# Fitting an antibody Fv to a helix-turn-helix protein

The site on this helix-turn-helix protein poses a mixed chemical problem. Its helices display hydrophobic side chains right beside charged ones, while the adjoining loops expose polar backbone. A binder that covers the greasy surface also displaces water from those polar groups, and must compensate for the hydrogen bonds they give up. Every structure and outcome described here is computed, and none is measured.

The target sequence: MRKISATVAVLRRFRELSGKTQEQIAKETGINKRTVERFESGATAMTVPQMEKYLIALNITHLDLAVALQSGNYAVSKDIESMARMLPAEVRAIHLDYLLKLTKALNKKGT

The starting Fv: VH: QVQLQQSGPRLVRPSQTLSLTCAISGDSVGSYGRLWSWIRQSPSRGLEWLGRTVYFNKIYNKYAVSVESRITVNPDTSRNQFTLQLNSVTPEDTALYYCARDLFRFFGSFYFGYWGQGTLVTVSS VL: QSALTQPASVSGSPGQSITISCTGTSSDIGGGYAVHWYQQHPDKAPKVLLYENSKRASGVSSRFSGSKSGNTASLTISGLQAEDQADYHCQSFTEYVTYVFGGGTKLTVL

Here is the predicted structure of the unmutated complex.
């Protein structure tokens, strides 16, 4: 049995906080329920595209996820500068790339 | 210091709506990661969780299956309180009602650290 | 949701040790969800005693200890005192994203 990464643990807790069962998040993400069970048990690694589907279904941002990982407590930050100050440089670069990709995707669909 | 102070009527007639209020001090009902719950207690059923409301990016509600068709839990940020409405009550809804707070932590679990004083509600004609 | 199973009552003499069990199913305790314990004195609200299986709430004596294995959790009170006479409730969480309580145990100290 592999241990759950901090990222998966936080996503599972957000799912629970929203009141969604594994079946419900499976339907909303389009990910098979068995695969969701395996993600949250640590039996299967979550890919980046699958993580992004979770974020959309939970209506949370990459910033929400990053703050939760850093603080260990739930926090919502609308201040990107504050988030950048809290993250190591390597993590900031990864997170900014995600924000750019997400912004491009939202602009194409929202247009 | 978090304190939960309950108020509401103690006698309700069958088929009417049971309404209770939980006023919060030392915390805010609108703060992220607080799960505000209603729990009732009777000699025959013990403690029974009814439902809760939580804010983390919007309001999310979750209700026990046994009451989900009849229950509403509403936060009120302007008065810093949350309410219980239970519709179409019967004598089976007679119980001691508690409000309670669970504080969400990513590396913790779901349990109630703070409780109101309790309100005994009798449903009878 | 099914209630967790607790004995209805337990008794002991001052100085003795007693254990209160709390048994669930694969949907709650057996599914890896933690167990929490509440102490409730007459005419008082429940008060958290142990959380996350074995952690003591602030101000709780080391006489209180907890464990969990499989579908069952246990609360052990050593060195019983008169003030320990109360109702004890266990609580867990379920795969349905709901809370579940035990039926409660009345502890009598002789």
């Amino acid at each position: 049995m592999r241990k759950i990464s901090a990222t998966v643990a936080v996503l599972r807790r957000f799912r629970e906080l929203s009141g969604k069962t594994q079946e419900q998040i499976a339907k909303e993400t389009g990910i098979n329920k068995r695969t969701v069970e395996r993600f949250e048990s640590g039996a299967t690694a979550m890919t980046v595209p699958q993580m992004e589907k979770y974020l959309i279904a939970l209506n949370i941002t990459h910033l929400d996820l990053a703050v939760a990982l850093q603080s260990g407590n739930y926090a919502v930050s609308k201040d990107i500068e504050s988030m950048a100050r809290m993250l190591p440089a390597e993590v900031r670069a990864i997170h900014l790339d995600y924000l750019l990709k997400l912004t491009k995707a939202l602009n194409k669909k929202g247009t | 210091q978090v304190q939960l102070q309950q108020s509401g009527p103690r006698l309700v007639r069958p088929s009417q709506t049971l309404s209770l209020t939980c006023a919060i001090s030392g915390d805010s009902v609108g703060s992220y990661g607080r799960l505000w719950s209603w729990i009732r207690q009777s000699p025959s059923r013990g403690l029974e969780w009814l439902g809760r409301t939580v804010y983390f990016n919007k309001i999310y509600n979750k209700y026990a299956v046994s009451v989900e068709s009849r229950i509403t839990v509403n936060p009120d940020t302007s008065r810093n309180q949350f309410t219980l409405q239970l519709n179409s009550v019967t004598p089976e809804d007679t119980a001691l009602y508690y409000c309670a707070r669970d504080l969400f932590r990513f590396f913790g679990s779901f349990y109630f650290g703070y409780w109101g004083q309790g309100t005994l509600v009798t449903v009878s004609s | 949701q099914s209630a967790l199973t607790q004995p209805a009552s337990v008794s002991g003499s001052p100085g003795q040790s007693i254990t209160i069990s709390c048994t669930g199913t694969s949907s709650d305790i057996g599914g890896g969800y933690a167990v929490h314990w509440y102490q409730q004195h007459p005419d008082k609200a429940p008060k958290v005693l142990l959380y996350e299986n074995s952690k003591r709430a602030s101000g709780v004596s080391s006489r209180f200890s907890g464990s969990k294995s499989g579908n069952t959790a246990s609360l052990t009170i050593s060195g019983l005192q008169a003030e320990d006479q109360a109702d004890y409730h266990c609580q867990s969480f379920t795969e349905y994203v709901t809370y579940v309580f035990g039926g409660g145990t009345k502890l009598t100290v002789l």

Numbering runs sequentially along each chain, without an antibody numbering scheme. Binder residues are marked VH or VL, and unmarked residues belong to the target. Each design is made from, and compared with, the best so far, called the incumbent.

In the starting model, CDR-H3 lays aromatic side chains around target R13 and offers it backbone hydrogen bonds. CDR-H2 covers L17 and reaches the backbone of L58 and N59, while CDR-L3 meets E16, G19 and T21.

## CDR-H3 beside target R13

The first design carries VH S109→G, which appears highly detrimental to predicted binding. The serine only grazes R13, yet without it the model cannot place the Fv reliably. So slight a contact does not explain the loss. Glycine allows more backbone conformations and may loosen this version of the loop, but that is conjecture.

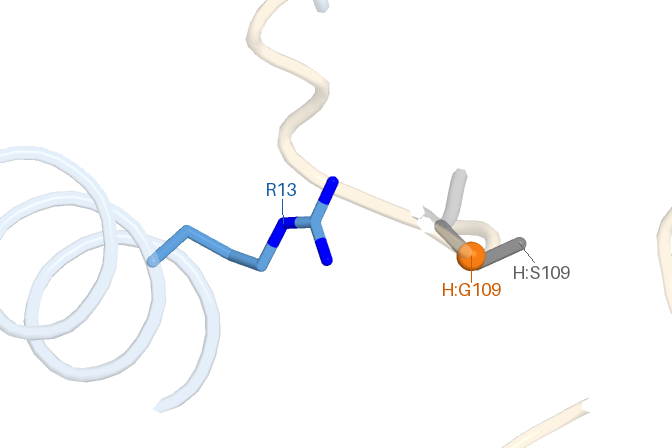
VH S109→G is overlaid on the earlier pose near target R13, with the old side chain in gray, the new residue in orange and the target in blue. Dashes in these pictures mark polar contacts in a single prediction; the text counts only contacts that most of the models share.

## CDR-H2 and the backbone around target N59

The next design pairs VH N57→W with VH Y60→P, and prediction places it far below the incumbent. VH N57 originally hydrogen-bonds to the backbone of N59, while VH Y60 rests against S18 and bonds to the backbone of L58. The variant has no dependable pose. Tryptophan is much bulkier than asparagine, and proline removes the tyrosine's ring and hydroxyl while constraining the chain, so either edit could be responsible.

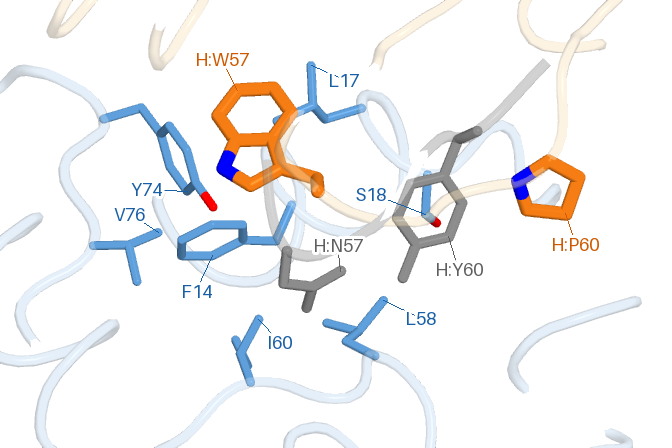
VH N57→W and VH Y60→P are overlaid on the earlier pose, among target residues including S18, L58 and I60.

For the VH N57→G variant, modelled binding deteriorates sharply. Glycine has no side chain with which to reach the N59 backbone, and again no convincing complex forms. This single edit shows that the position matters by itself, plausibly through its hydrogen bond, although added flexibility could contribute. The starting design remains the incumbent.

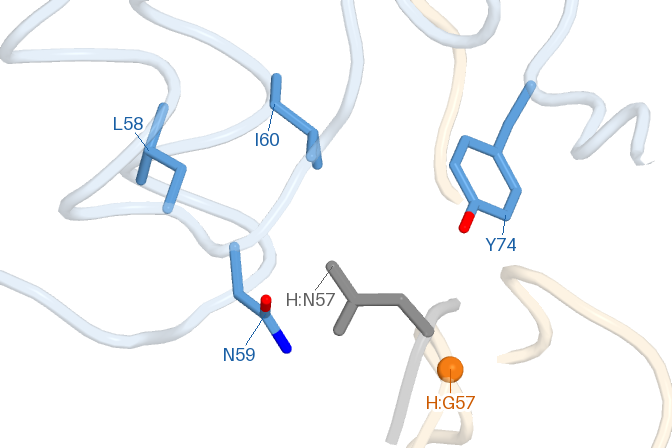
VH N57→G is overlaid on the earlier pose beside target L58, N59, I60 and Y74.

## The aromatic tip of CDR-H3

With VH R34→N and VH F107→Y applied, predicted binding is enhanced. VH position 34 makes no lasting target contact in either form. At VH position 107, the phenylalanine lies against G72, whereas the tyrosine lies against A9 in a shifted pose. The gain could come from the relocated ring or from an indirect effect of removing a charge in CDR-H1. Both edits pass into the new incumbent.

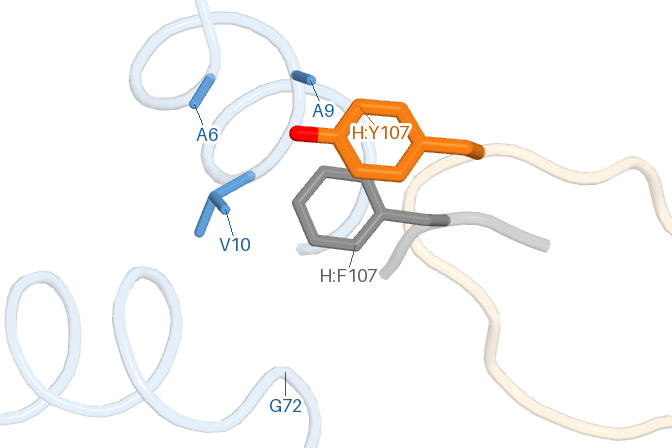
VH F107→Y is shown with target A6, A9, V10 and G72.

Against this incumbent, VH F106→R loses on predicted binding. The phenylalanine sits on V10, A68 and G72, a largely nonpolar patch. Arginine instead runs along A6, A9 and V10 and hydrogen-bonds to the backbone of L69. As the pose moves, VH Y107 gains contact with I4 and VH Y60 with L17, but CDR-H2 gives up its hydrogen bonds to L58 and N59. The patch seems to suit a ring better than a charged chain, and the new contacts may not repay the disturbance elsewhere.

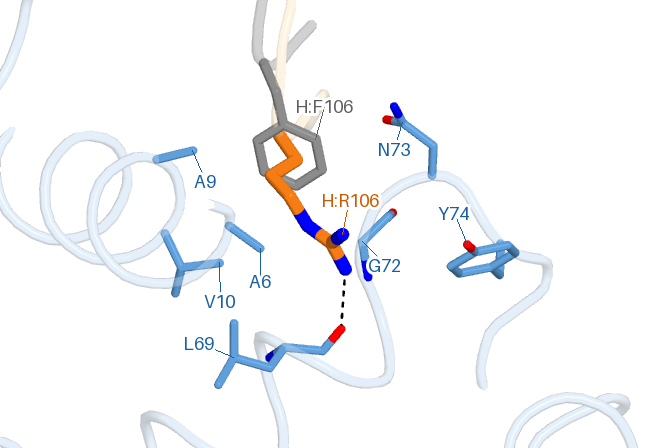
VH F106→R is shown among target residues including A6, A9, V10 and L69.

## Around target L17 and the neighbouring loops

Combining VH N57→S with VL Y96→H appears inconsequential for predicted binding. Serine keeps the hydrogen bond to the N59 backbone and also nestles against that residue. Histidine, like the tyrosine before it, only brushes T21. The pose adjusts, bringing VH F106 onto F14 and Y74, and VH Y107 onto V10. Set beside the glycine result, this suggests that VH position 57 needs a small hydrogen-bonding side chain, which need not be asparagine. The incumbent stays.

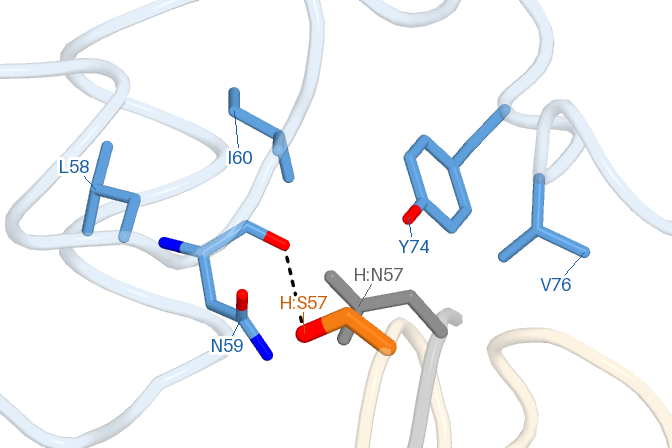
VH N57→S is shown with target L58, N59, I60, Y74 and V76.

A design with VH R52→N, VH F104→T and VL E95→F falls far below the incumbent in the prediction. Before the edits, VH R52 bonds to the backbone of E16, VH F104 covers R13 and L17, and VL E95 scarcely reaches T21. Afterwards the model settles on no trustworthy arrangement. Shortening the arginine and removing the ring are both plausible causes, but neither can be separated from the VL edit.

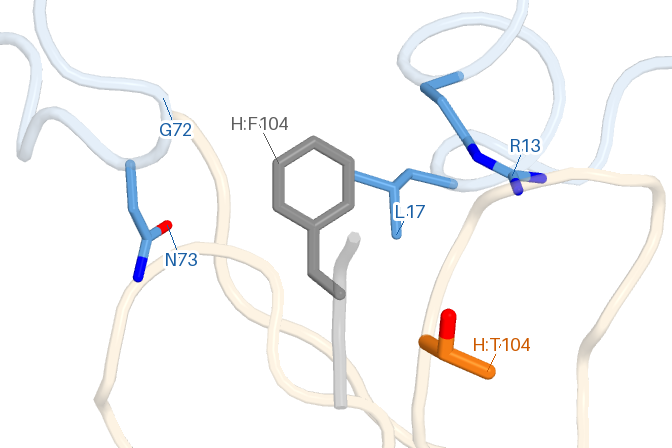
VH F104→T is overlaid on the earlier pose with target R13, L17, G72 and N73.

For the VL V97→G variant, computed binding deteriorates severely. The valine fits against E16, G19 and T21, where a target helix gives way to a loop. With glycine there, the complex can no longer be placed with confidence. A compact branched side chain probably fills this corner, and it may also steady CDR-L3. The valine is retained.

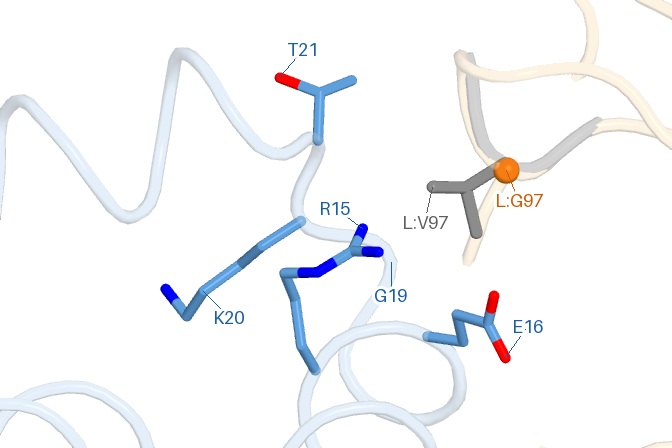
VL V97→G is overlaid on the earlier pose beside target R15, E16, G19, K20 and T21.

## The CDR-H3 backbone

With VH R105→T applied, binding is predicted to strengthen, and this design becomes the incumbent. Both residues hydrogen-bond to R13 through their backbone, so although the pose shifts, the direct contact does not explain the gain. Removing a positive charge near the target's arginine may help, as may the conformational restraint of a β-branched threonine.

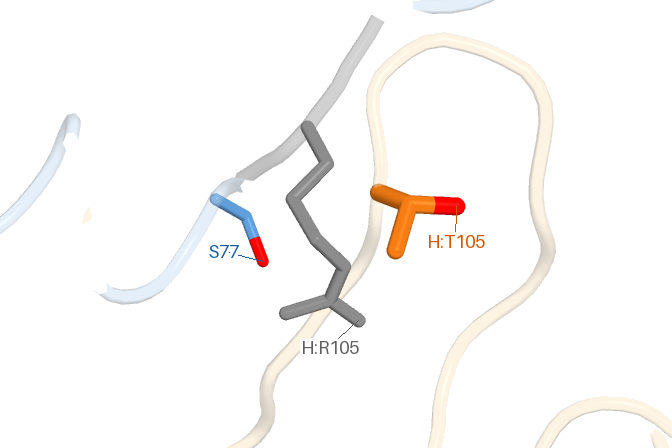
VH R105→T is shown near target S77, with the old binder overlaid on the new pose.

## The loop contacts at target G19 and N59

Against the incumbent, the pairing of VH N57→G with VL V97→L loses heavily on modelled binding. Leucine keeps the valine's partners and adds K20, but glycine forfeits the bond to N59. In the altered pose, VH K62 lets go of G19 and VH F56 leaves S18, although VH Y107 gains a bond to the I4 backbone. The earlier result for VH N57→G makes it the natural suspect, and the effect of leucine alone remains unknown.

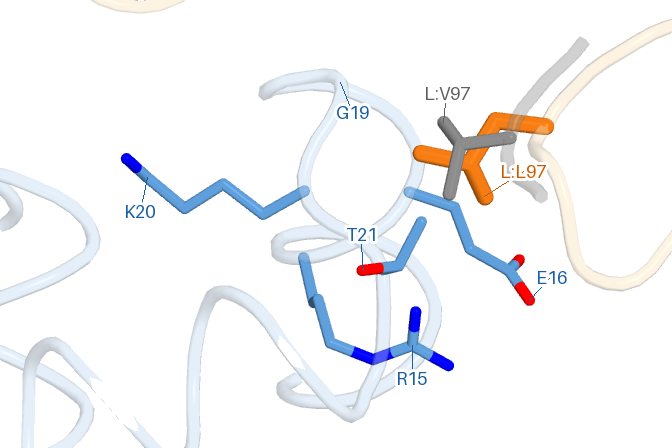
VL V97→L is shown with target R15, E16, G19, K20 and T21.

## CDR-H3 and its neighbours

Together, VH Y107→F, VH S109→G and VL E95→D appear detrimental to predicted binding. The incumbent's tyrosine lies against R2, I4 and A9, whereas the phenylalanine, in a changed pose, merely skims R12. VH G109 gains a hydrogen bond from its backbone to E16, and VL position 95 stays at the fringe of T21. Lost aromatic packing may outweigh the new bond, and the design is set aside.

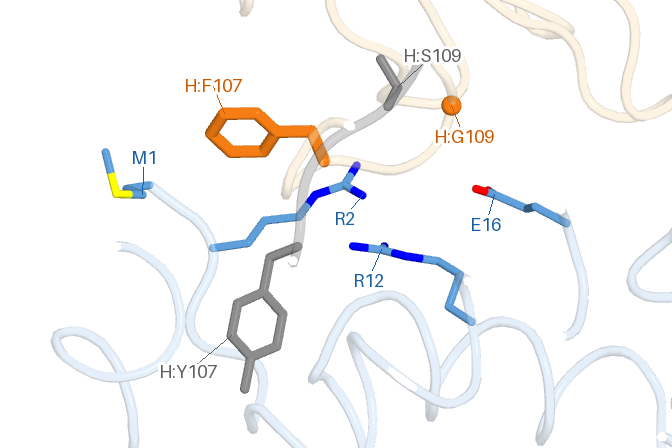
VH Y107→F and VH S109→G are shown with target M1, R2, R12 and E16, with the old binder overlaid on the new pose.

The next design combines VH G33→L, VH Y107→F and VH S109→G, and prediction places it above the incumbent. Leucine reaches V76, where glycine offers no stable contact. The pose shifts, VH F107 settles against A6, A9, G72 and N73, and VH G109 lightly touches R13. VH R52 adds a bond to the L17 backbone, while VH V54 leaves L17 and the VH F106 backbone loses its bond to R13.

All three edits are carried forward. This design differs from the previous one only at VH position 33 and VL position 95, which makes hydrophobic contact with V76 an attractive, though unproven, explanation. Notice also that VH S109→G, so damaging alone in the starting design, is tolerated here: an edit's effect depends on the sequence around it.

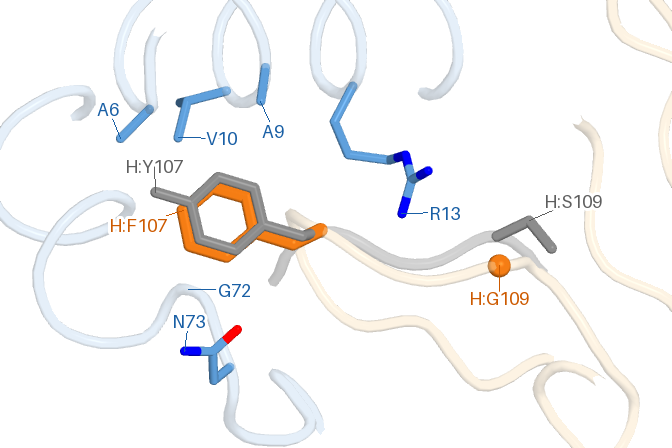
VH Y107→F and VH S109→G are shown with target A6, A9, V10, R13, G72 and N73, with the old binder overlaid on the new pose.

## The target loop around V76

For the variant with VH R52→S and VH F104→I, predicted binding deteriorates. Serine loses the arginine's bonds to the backbone of E16 and L17, presumably because it is too short. Isoleucine still covers R13 and L17, but trades V76 for Y74, and its backbone pairs with A75 instead of V76. The Fv moves, gaining contacts with D64, F14 and L17, while VH K62 releases G19 and VH N57 packs less closely with N59. Either edit could account for the decline, and neither is kept.

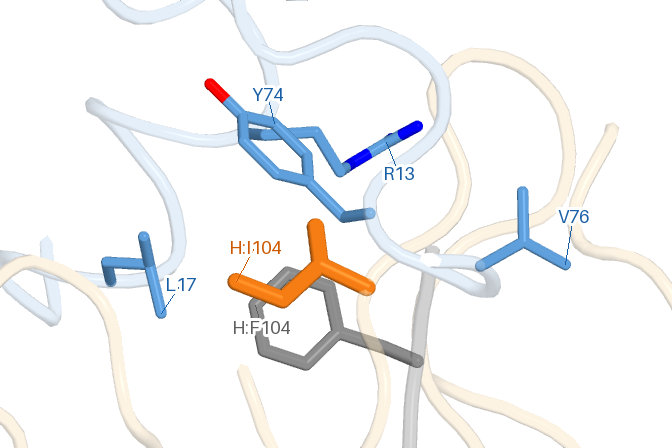
VH F104→I is shown with target R13, L17, Y74 and V76.

With VH R101→H and VH G109→Q applied, computed binding is roughly maintained. The arginine has only a glancing contact with S77, and histidine makes no persistent one. Glutamine, like glycine, stays at the margin of R13, and VH V54 regains L17. These side chains seem to contribute little directly in this setting, and the incumbent is unchanged.

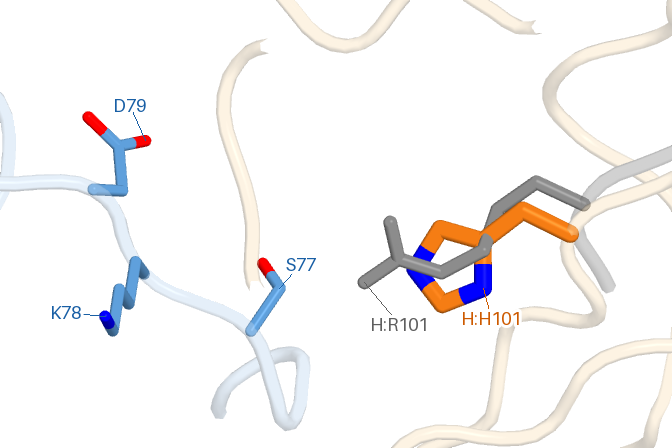
VH R101→H is shown near target S77, K78 and D79.

Against the incumbent, a design with VH S31→A, VH L33→G and VH T105→S loses on predicted binding. VH position 31 has no regular partner in either form. Removing the leucine gives up V76, and serine at VH position 105 loses both the threonine's contact with Y74 and its backbone bond to R13. The shifted pose adds contacts with L17, Y74 and E16 elsewhere, but sheds packing at N59, G19 and V10. The result fits a useful role for VH L33, VH T105 or both.

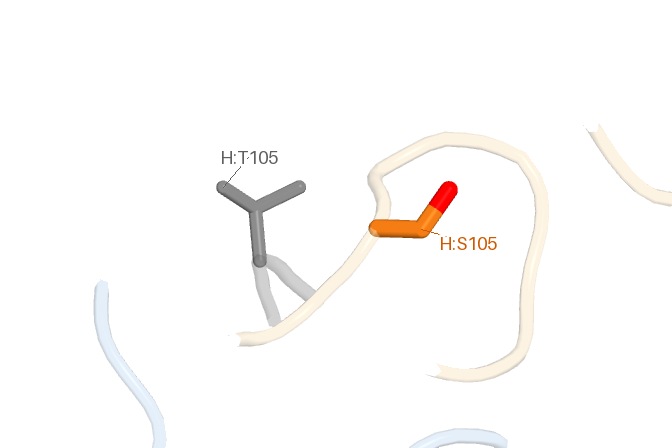
VH T105→S is shown with the old binder overlaid on the new pose and no target residue close enough to draw.

## The assembled interface

The best design overall carries VH G33→L, VH R34→N, VH R105→T and VH S109→G, with VH position 107 back at its original phenylalanine. Its predicted binding is far better than that of the start, and its interface is modelled with confidence.

Its sequence: VH: QVQLQQSGPRLVRPSQTLSLTCAISGDSVGSYLNLWSWIRQSPSRGLEWLGRTVYFNKIYNKYAVSVESRITVNPDTSRNQFTLQLNSVTPEDTALYYCARDLFTFFGGFYFGYWGQGTLVTVSS VL: QSALTQPASVSGSPGQSITISCTGTSSDIGGGYAVHWYQQHPDKAPKVLLYENSKRASGVSSRFSGSKSGNTASLTISGLQAEDQADYHCQSFTEYVTYVFGGGTKLTVL

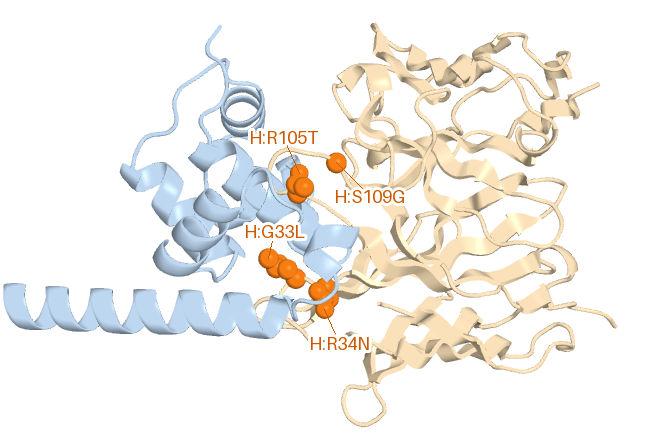
The final complex is shown with the target in pale blue, the binder in pale orange and the side chains that differ from the start as orange spheres.

The predictions favor an aromatic core over the target's helices. VH F104 and VH F110 flank R13 and L17, VH F56 covers F14 and L17, VH F106 occupies the patch at V10, A68 and G72, and a ring at VH position 107 lies against A9. Within this core, R13 finds polar partners in the backbone of VH T105 and VH G108. Smaller side chains complete the packing, with VL V97 near G19, VH T105 on Y74 and VH L33 on V76.

Around that core, the predictions favor side chains that can donate hydrogen bonds to exposed target backbone: a long arginine at VH position 52, lysine at VH position 62, and asparagine or perhaps serine at VH position 57. They disfavor glycine at VH position 57 or VL position 97, arginine in place of VH F106, and shrinking VH R52 and VH F104 together. Glycine at VH position 109 calls for caution, since its predicted effect depends on the rest of the design.